The binder covers a surface of the UPF0235 protein JO225_15270 made of two helical stretches, an exposed strand and neighbouring loops, where charged side chains lie among nonpolar ones. All structures and outcomes here are computed predictions, not laboratory measurements.

Target sequence: MTSRLEVLAKPGARAPGIIRRGDAVVVAVRERAVEGRANDALVRAVADWLGLAPSRVTLIRGESARRKLLMVDGIDEAELRARVAALREG

Starting nanobody (VHH): DVQLVESGGGVVQPGGSLRLSCVASGYTFSDFDFGWYRQAPGKEREKVAHITSTGSANYADSAKGRFTISRDESKNTVYLQMNSLRPEDTAAYYCRAFLYTRLRAYWGQGTLVTVSS

Modelled complex:
Amino acid sequence: MTSRLEVLAKPGARAPGIIRRGDAVVVAVRERAVEGRANDALVRAVADWLGLAPSRVTLIRGESARRKLLMVDGIDEAELRARVAALREG
Amino acid sequence: DVQLVESGGGVVQPGGSLRLSCVASGYTFSDFDFGWYRQAPGKEREKVAHITSTGSANYADSAKGRFTISRDESKNTVYLQMNSLRPEDTAAYYCRAFLYTRLRAYWGQGTLVTVSS
């Protein structure tokens, strides 16, 4: 089962985390946006959040943008929505 | 530091029940999502059940209708009630916690469940 997840990337953050800001999922990673490091860290963070192997989370759009679209394999849309709803507002 | 201690595994006959417990310590319990995972010999570790910080539960197809995940904030404990156990449920069962504010997954050492006649 595959689902899509749009995230806002926050590279080079002092405090990493995944939070909700309104309707947006914000993924803050310590890695800077250099040589794909932030993107790799973001994919790993989302996979860890969702309890999936990293290979099940793929960046499909927004490689150079803050707004990124991920494909998530192993979680249906209803479960993904529930997990997003459980994120703390920040 | 975060610690997860599982208990409740054992040997049961097919059709039997077990309740697994995972006691969490070292951080605020309400900040975690939890999951139960299992790994049979020669197989990849797989999700069995997941419960969000707000109490929403989700299950793998193999567990639906037979297993129930729950959390008790007063005891800092996550449970997996396993009913109608089958030989294919034989595995090491692991508690997993995810902490959003550190982007970290934590794992227990596991508890063994054996279902055999």
């Amino acid at each position: 089962m595959t689902s899509r997840l749009e995230v806002l990337a926050k590279p080079g953050a002092r405090a990493p985390g995944i939070i909700r800001r309104g309707d947006a999922v914000v993924v803050a990673v310590r890695e800077r946006a250099v040589e794909g490091r932030a993107n790799d860290a973001l994919v790993r963070a989302v996979a860890d959040w969702l309890g999936l192997a990293p290979s099940r989370v793929t960046l499909i759009r927004g490689e150079s943008a803050r707004r990124k679209l991920l494909m998530v394999d192993g979680i249906d849309e209803a479960e993904l929505r529930a997990r997003v709803a459980a994120l703390r507002e920040g | 530091d975060v610690q997860l201690v599982e208990s409740g595994g054992g040997v049961v006959q097919p059709g039997g029940s077990l309740r697994l417990s995972c006691v969490a310590s070292g951080y605020t319990f309400s900040d975690f999502d939890f999951g139960w995972y299992r790994q049979a010999p020669g197989k990849e570790r797989e999700k069995v059940a997941h419960i969000t910080s707000t109490g929403s539960a989700n299950y793998a197809d193999s567990a639906k209708g037979r297993f129930t995940i729950s959390r008790d904030e007063s005891k800092n404990t996550v449970y997996l009630q396993m009913n109608s156990l089958r030989p294919e449920d034989t595995a090491a069962y692991y508690c997993r916690a995810f902490l959003y504010t550190r982007l970290r997954a934590y794992w227990g050492q596991g508890t063994l469940v054996t279902v055999s006649s």

Numbering is sequential along each chain, with no antibody scheme applied. The nanobody's CDR3 loop lies across target P16 to I18 and the helix bearing A45, D48 and W49. CDR2 faces the target helix bearing E79, R83 and A86, and CDR1 reaches target R88. Each trial edits the best design so far, the incumbent, and is compared with it.

## Trial 1: H50D

What does H50D do in CDR2? Predicted affinity decreases sharply. The histidine rests against target R83 and hydrogen-bonds to it. Aspartate might seem a natural partner for arginine, but the variant has no reliable pose, suggesting that charge cannot replace the ring's fit.

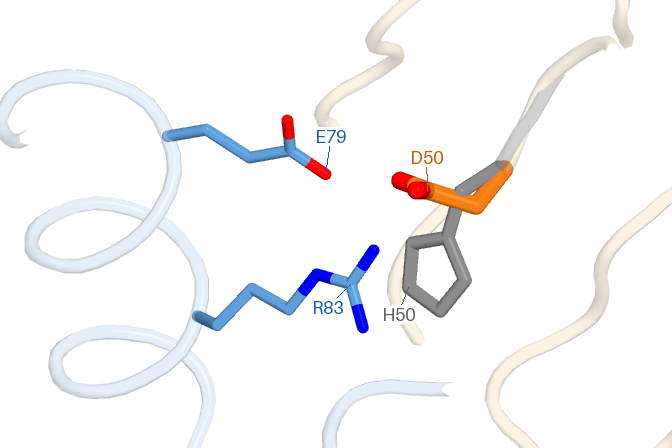
H50D laid onto the earlier pose, with the old side chain gray, the new one orange and target E79 and R83 blue. Only one of the repeated predictions is pictured each time, with dashes for its possible hydrogen bonds; the description keeps to bonds found in a majority of the models.

## Trial 2: F98V

How does F98V fare in CDR3? It ranks far lower. The phenylalanine lies against target D48 and W49, while the valine variant cannot be placed with confidence. Valine is also nonpolar, but probably too short to cover that surface.

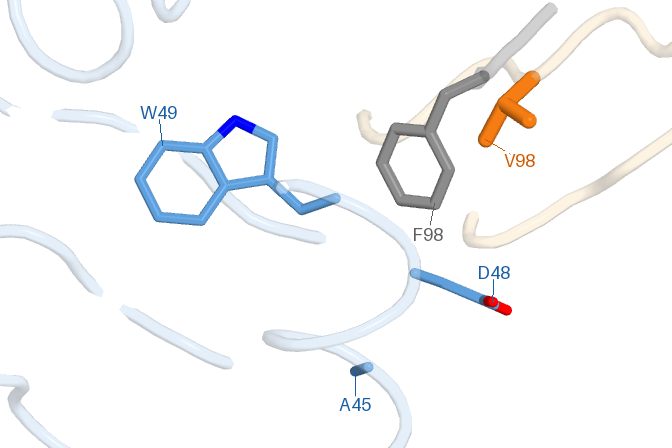
F98V beside target A45, D48 and W49.

## Trial 3: L99N

What follows from L99N in CDR3? The variant is predicted to bind far better and becomes the incumbent. Neither leucine nor asparagine touches the target consistently, so the contacts do not explain the gain. The polar residue may favor a useful loop shape.

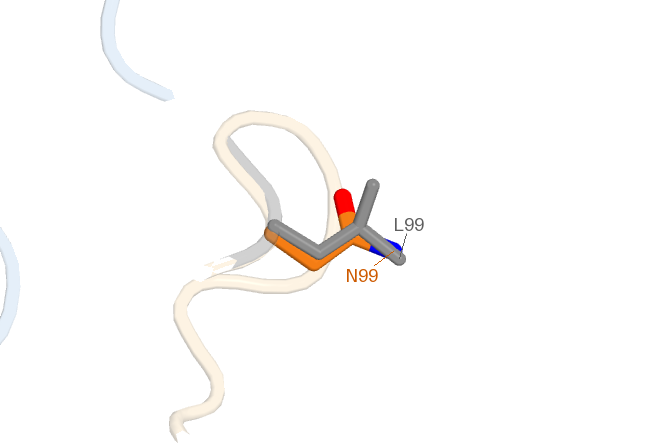
L99N, with no target residue near enough to draw.

## Trial 4: D31W+H50Y+N58Y

Where does D31W+H50Y+N58Y, with aromatic edits in CDR1 and CDR2, rank? Far lower than the incumbent. Binder position 31 trades its salt bridge with target R88 for simple packing, and Y50 touches target R83 without the hydrogen bond. Y58 keeps contact with target E79 and adds A82, while framework Y37 gains a hydrogen bond to the target's G51 backbone. The lost polar bonds may outweigh these additions, but no edit is isolated.

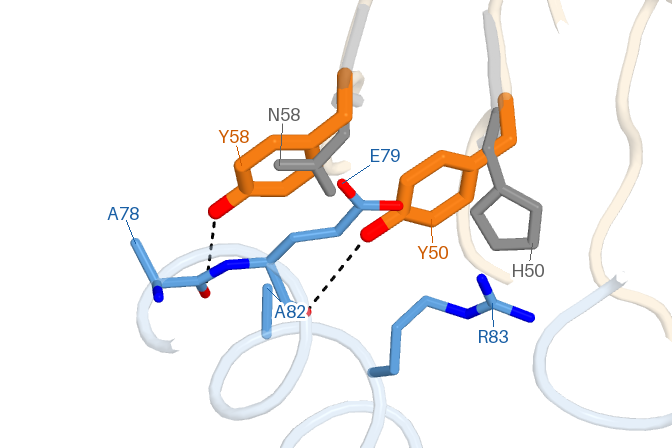
H50Y+N58Y beside target A78, E79, A82 and R83.

## Trial 5: D33L

What happens with D33L in CDR1? It scores far below the incumbent. Aspartate grazes target W49, and leucine only brushes W49 and R83. Binder S53 also loses its hydrogen bond to the target's A86 backbone, so leucine may disturb CDR2 while gaining little itself.

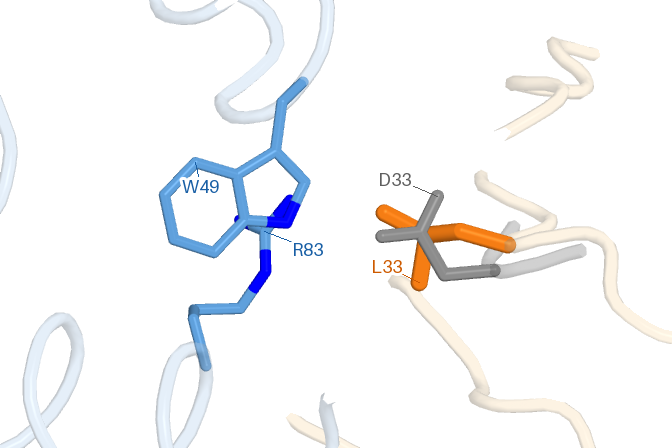
D33L near target W49 and R83.

## Trial 6: N58R+F98L+Y100H

How does N58R+F98L+Y100H, spanning CDR2 and CDR3, compare? Predicted affinity decreases greatly. In the incumbent, N58 touches target E79, F98 covers target D48 and W49, and Y100 meets target W49 and L87 while bonding backbone to backbone with I18. No dependable pose emerges afterwards. Shrinking both aromatic residues could cost packing, though the arginine may also contribute.

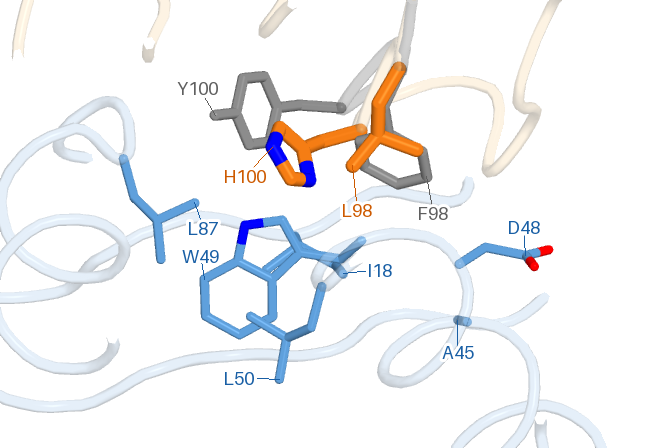
F98L+Y100H laid onto the earlier pose, near target I18, D48, W49 and L87.

## Trial 7: F32L+T52L+A105V

What comes of F32L+T52L+A105V, one edit in each CDR? The design ranks higher, and all three edits carry forward. Binder T52 touches only target A86, whereas L52 also reaches R83. V105 meets target D48, where alanine makes no lasting contact, and position 32 has no stable partner before or after.

Elsewhere, binder H50 gains contact with target E79, and S53 loses its bond to target A86. Fuller packing against both helices plausibly helps, but the credit belongs to the set.

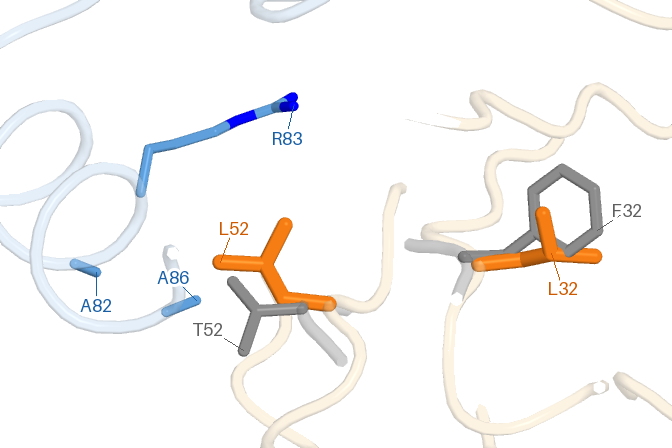
F32L+T52L with target A82, R83 and A86.

## Trial 8: F98K+Y100W+R102V

What does F98K+Y100W+R102V do to CDR3? The variant is predicted to bind far worse. Beforehand, binder F98 lies on target D48 and W49, Y100 bonds to target I18 and touches R88, and R102 skims target P16. Afterwards the binder's placement is uncertain. Replacing the F98 ring with a charge is a likely cost, given F98V, but the edits cannot be separated.

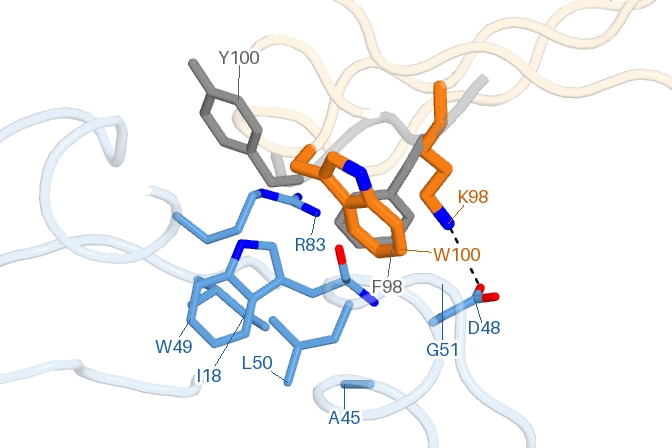
F98K+Y100W near target I18, D48, W49 and R83.

## Trial 9: R96L

How does R96L fare at the base of CDR3? It ranks far lower. Arginine donates a hydrogen bond to the backbone of target D48, which a leucine side chain cannot do. The variant lacks a trustworthy pose, consistent with that bond helping to anchor the loop.

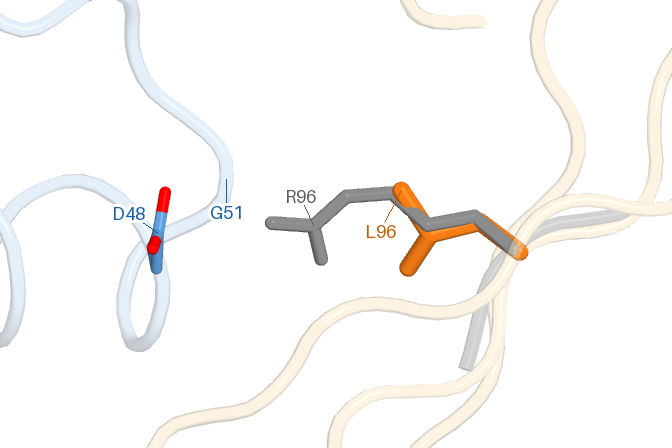
R96L laid onto the earlier pose, beside target D48 and G51.

## Trial 10: D33L

What does D33L do on the present incumbent? Predicted affinity increases, and the edit is kept. Aspartate has no lasting contact here, while leucine settles against target W49, a suitable partner for a nonpolar side chain. Binder S30 gains a hydrogen bond to target R88, L52 reaches target A82, and S53 regains its bond to the target's A86 backbone.

The same edit ranks far lower in trial 5. The backgrounds differ only by F32L+T52L+A105V, which may reshape the loops so that leucine fits.

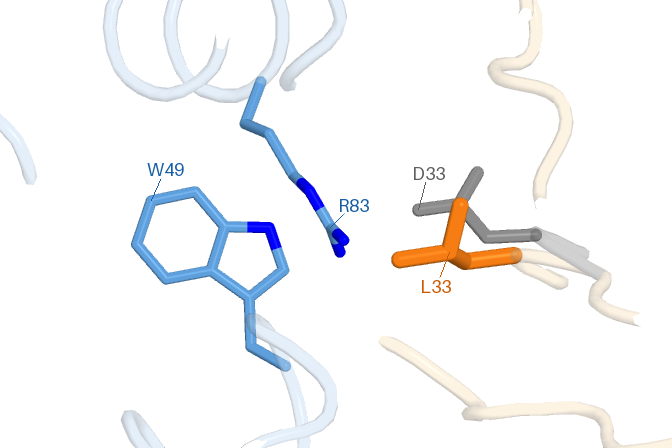
D33L with target W49 and R83.

## Trial 11: H50Q

Where does H50Q in CDR2 land? It scores far below the incumbent. Histidine now lies against both target E79 and R83 and hydrogen-bonds to each, while glutamine retains only the bond to R83. Binder S53 loses its bond to target A86, although framework Y37 gains one to target G51. The compact, polar ring seems especially suited to bridging this charged pair.

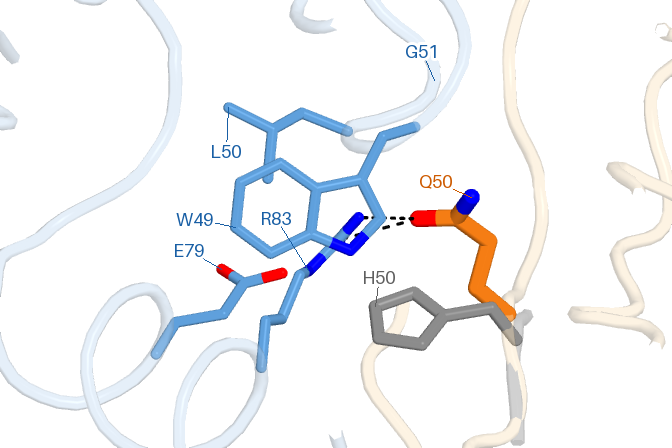
H50Q near target W49, G51, E79 and R83.

## Trial 12: S53F

What is the effect of S53F in CDR2? Predicted affinity decreases steeply. Serine hydrogen-bonds to the backbone of target A86, whereas phenylalanine merely grazes that residue. The ring apparently finds too little surface to repay the lost bond.

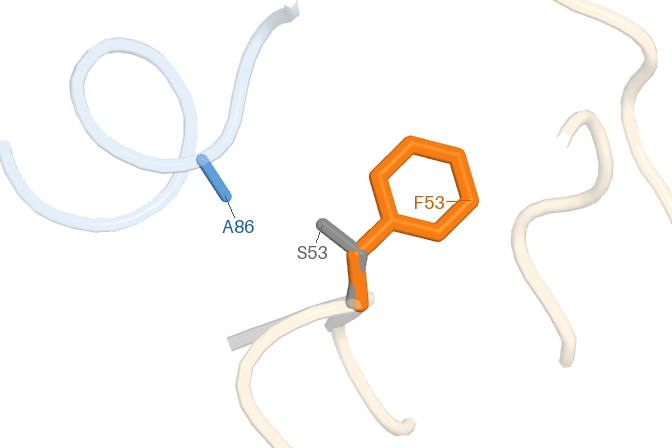
S53F beside target A86.

## Trial 13: L52F

How does L52F in CDR2 compare? It is predicted to bind much worse. Leucine fits against target A82, R83 and A86, but the phenylalanine variant cannot be positioned reliably. A rigid ring may be too bulky for this patch of helix.

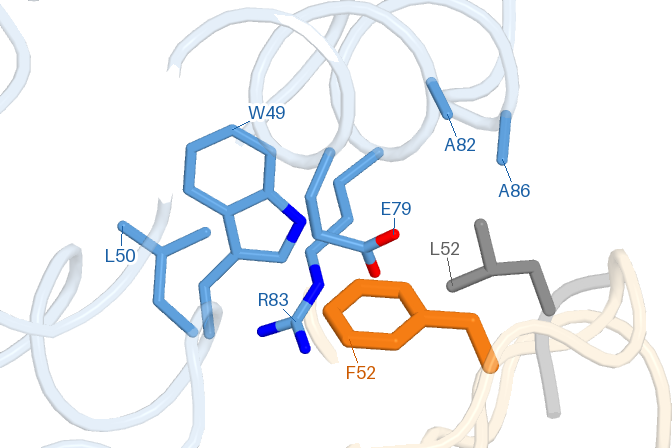
L52F near target E79, A82, R83 and A86.

## Trial 14: S30Y+D31W+R96N

What happens with S30Y+D31W+R96N, across CDR1 and CDR3? The variant ranks far lower. Binder S30's hydrogen bond and D31's salt bridge to target R88 give way to packing by W31, and N96 lacks the arginine's bond to target D48.

The pose shifts: binder Y100 and T101 gain packing on target I18 and R88 respectively, H50 loses target E79, and framework K47 moves away from the like charge of target R83. The lost polar bonds probably dominate, though each edit's share is unknown.

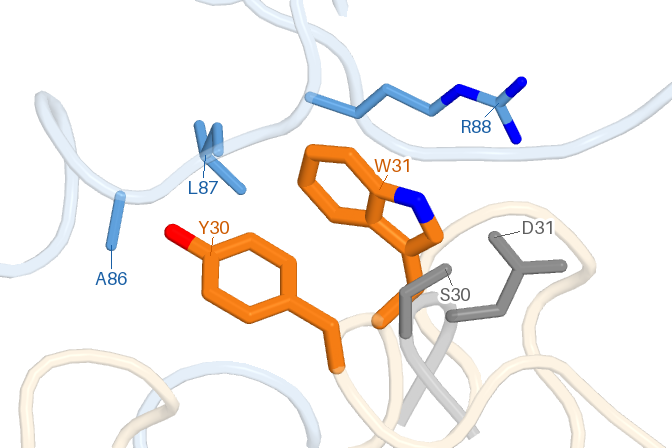
S30Y+D31W with target A86, L87 and R88.

## Trial 15: L52V+F98Y+Y100S

What follows from L52V+F98Y+Y100S in CDR2 and CDR3? Predicted affinity decreases sharply. In the incumbent, L52 covers target A82, R83 and A86, while F98 and Y100 together cover target I18, D48, W49 and L87. The variant has no convincing pose. Shortening two side chains may remove packing, and the added hydroxyl may fit poorly, but neither effect is isolated.

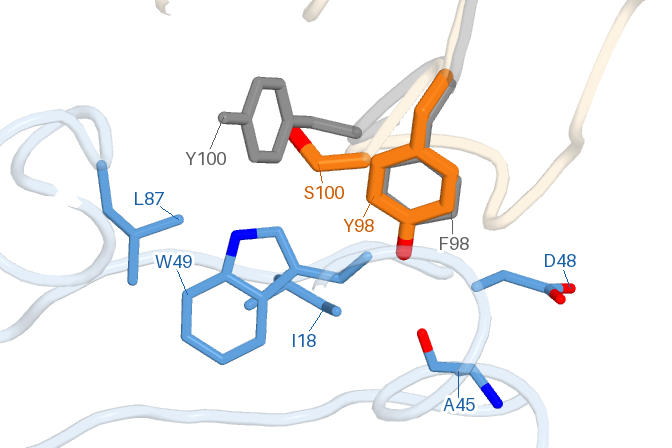
F98Y+Y100S laid onto the earlier pose, near target I18, D48, W49 and L87.

## Trial 16: L103Q

How does L103Q fare in CDR3? It scores far below the incumbent. Leucine nestles among target P16, G17, I18 and A45, and with glutamine the pose becomes uncertain. A polar amide probably suits this largely nonpolar patch poorly.

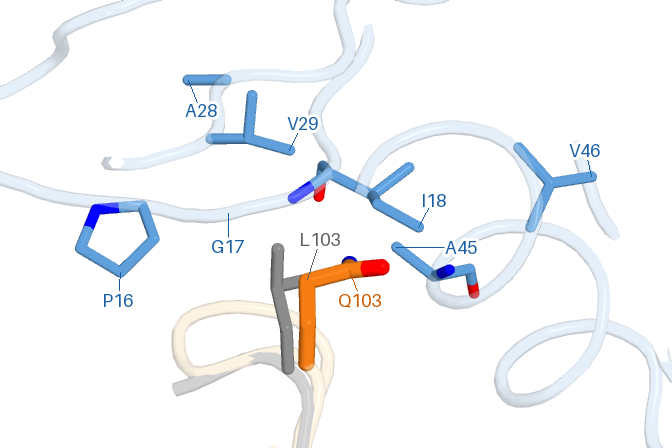
L103Q laid onto the earlier pose, among target P16, G17, I18 and A45.

## What this target wants

The best design comes from trial 10. It carries F32L+D33L+T52L+L99N+A105V and is predicted to bind far better than the start, with a confidently modelled interface.

Final sequence: DVQLVESGGGVVQPGGSLRLSCVASGYTFSDLLFGWYRQAPGKEREKVAHILSTGSANYADSAKGRFTISRDESKNTVYLQMNSLRPEDTAAYYCRAFNYTRLRVYWGQGTLVTVSS

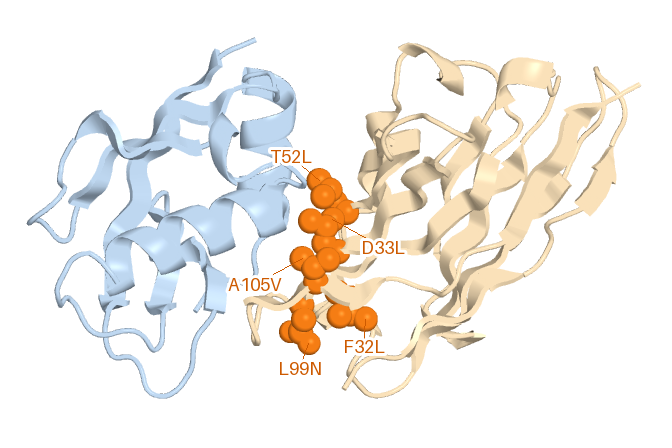
The final complex, with the target pale blue, the binder pale orange and side chains that differ from the start as orange spheres.

In CDR3, the predictions favor phenylalanine at 98 against target I18, D48 and W49, leucine at 103 on the nonpolar patch, and arginine at 96 bonding to the target backbone. Binder Y100 and V105 add packing, though neither is tested alone. Asparagine is preferred to leucine at 99 for reasons the contacts leave open.

In CDR2, they favor histidine at 50 between target E79 and R83, a medium-sized nonpolar residue such as leucine at 52, and a small hydrogen-bond donor at 53. In CDR1, they favor keeping polar S30 and acidic D31 beside target R88, on evidence from combined edits. Leucine at 33 helps only in the background containing F32L+T52L+A105V.

The predictions argue against trading hydrogen bonds or salt bridges for aromatic bulk, shrinking binder F98, enlarging L52 to a ring, or making L103 polar.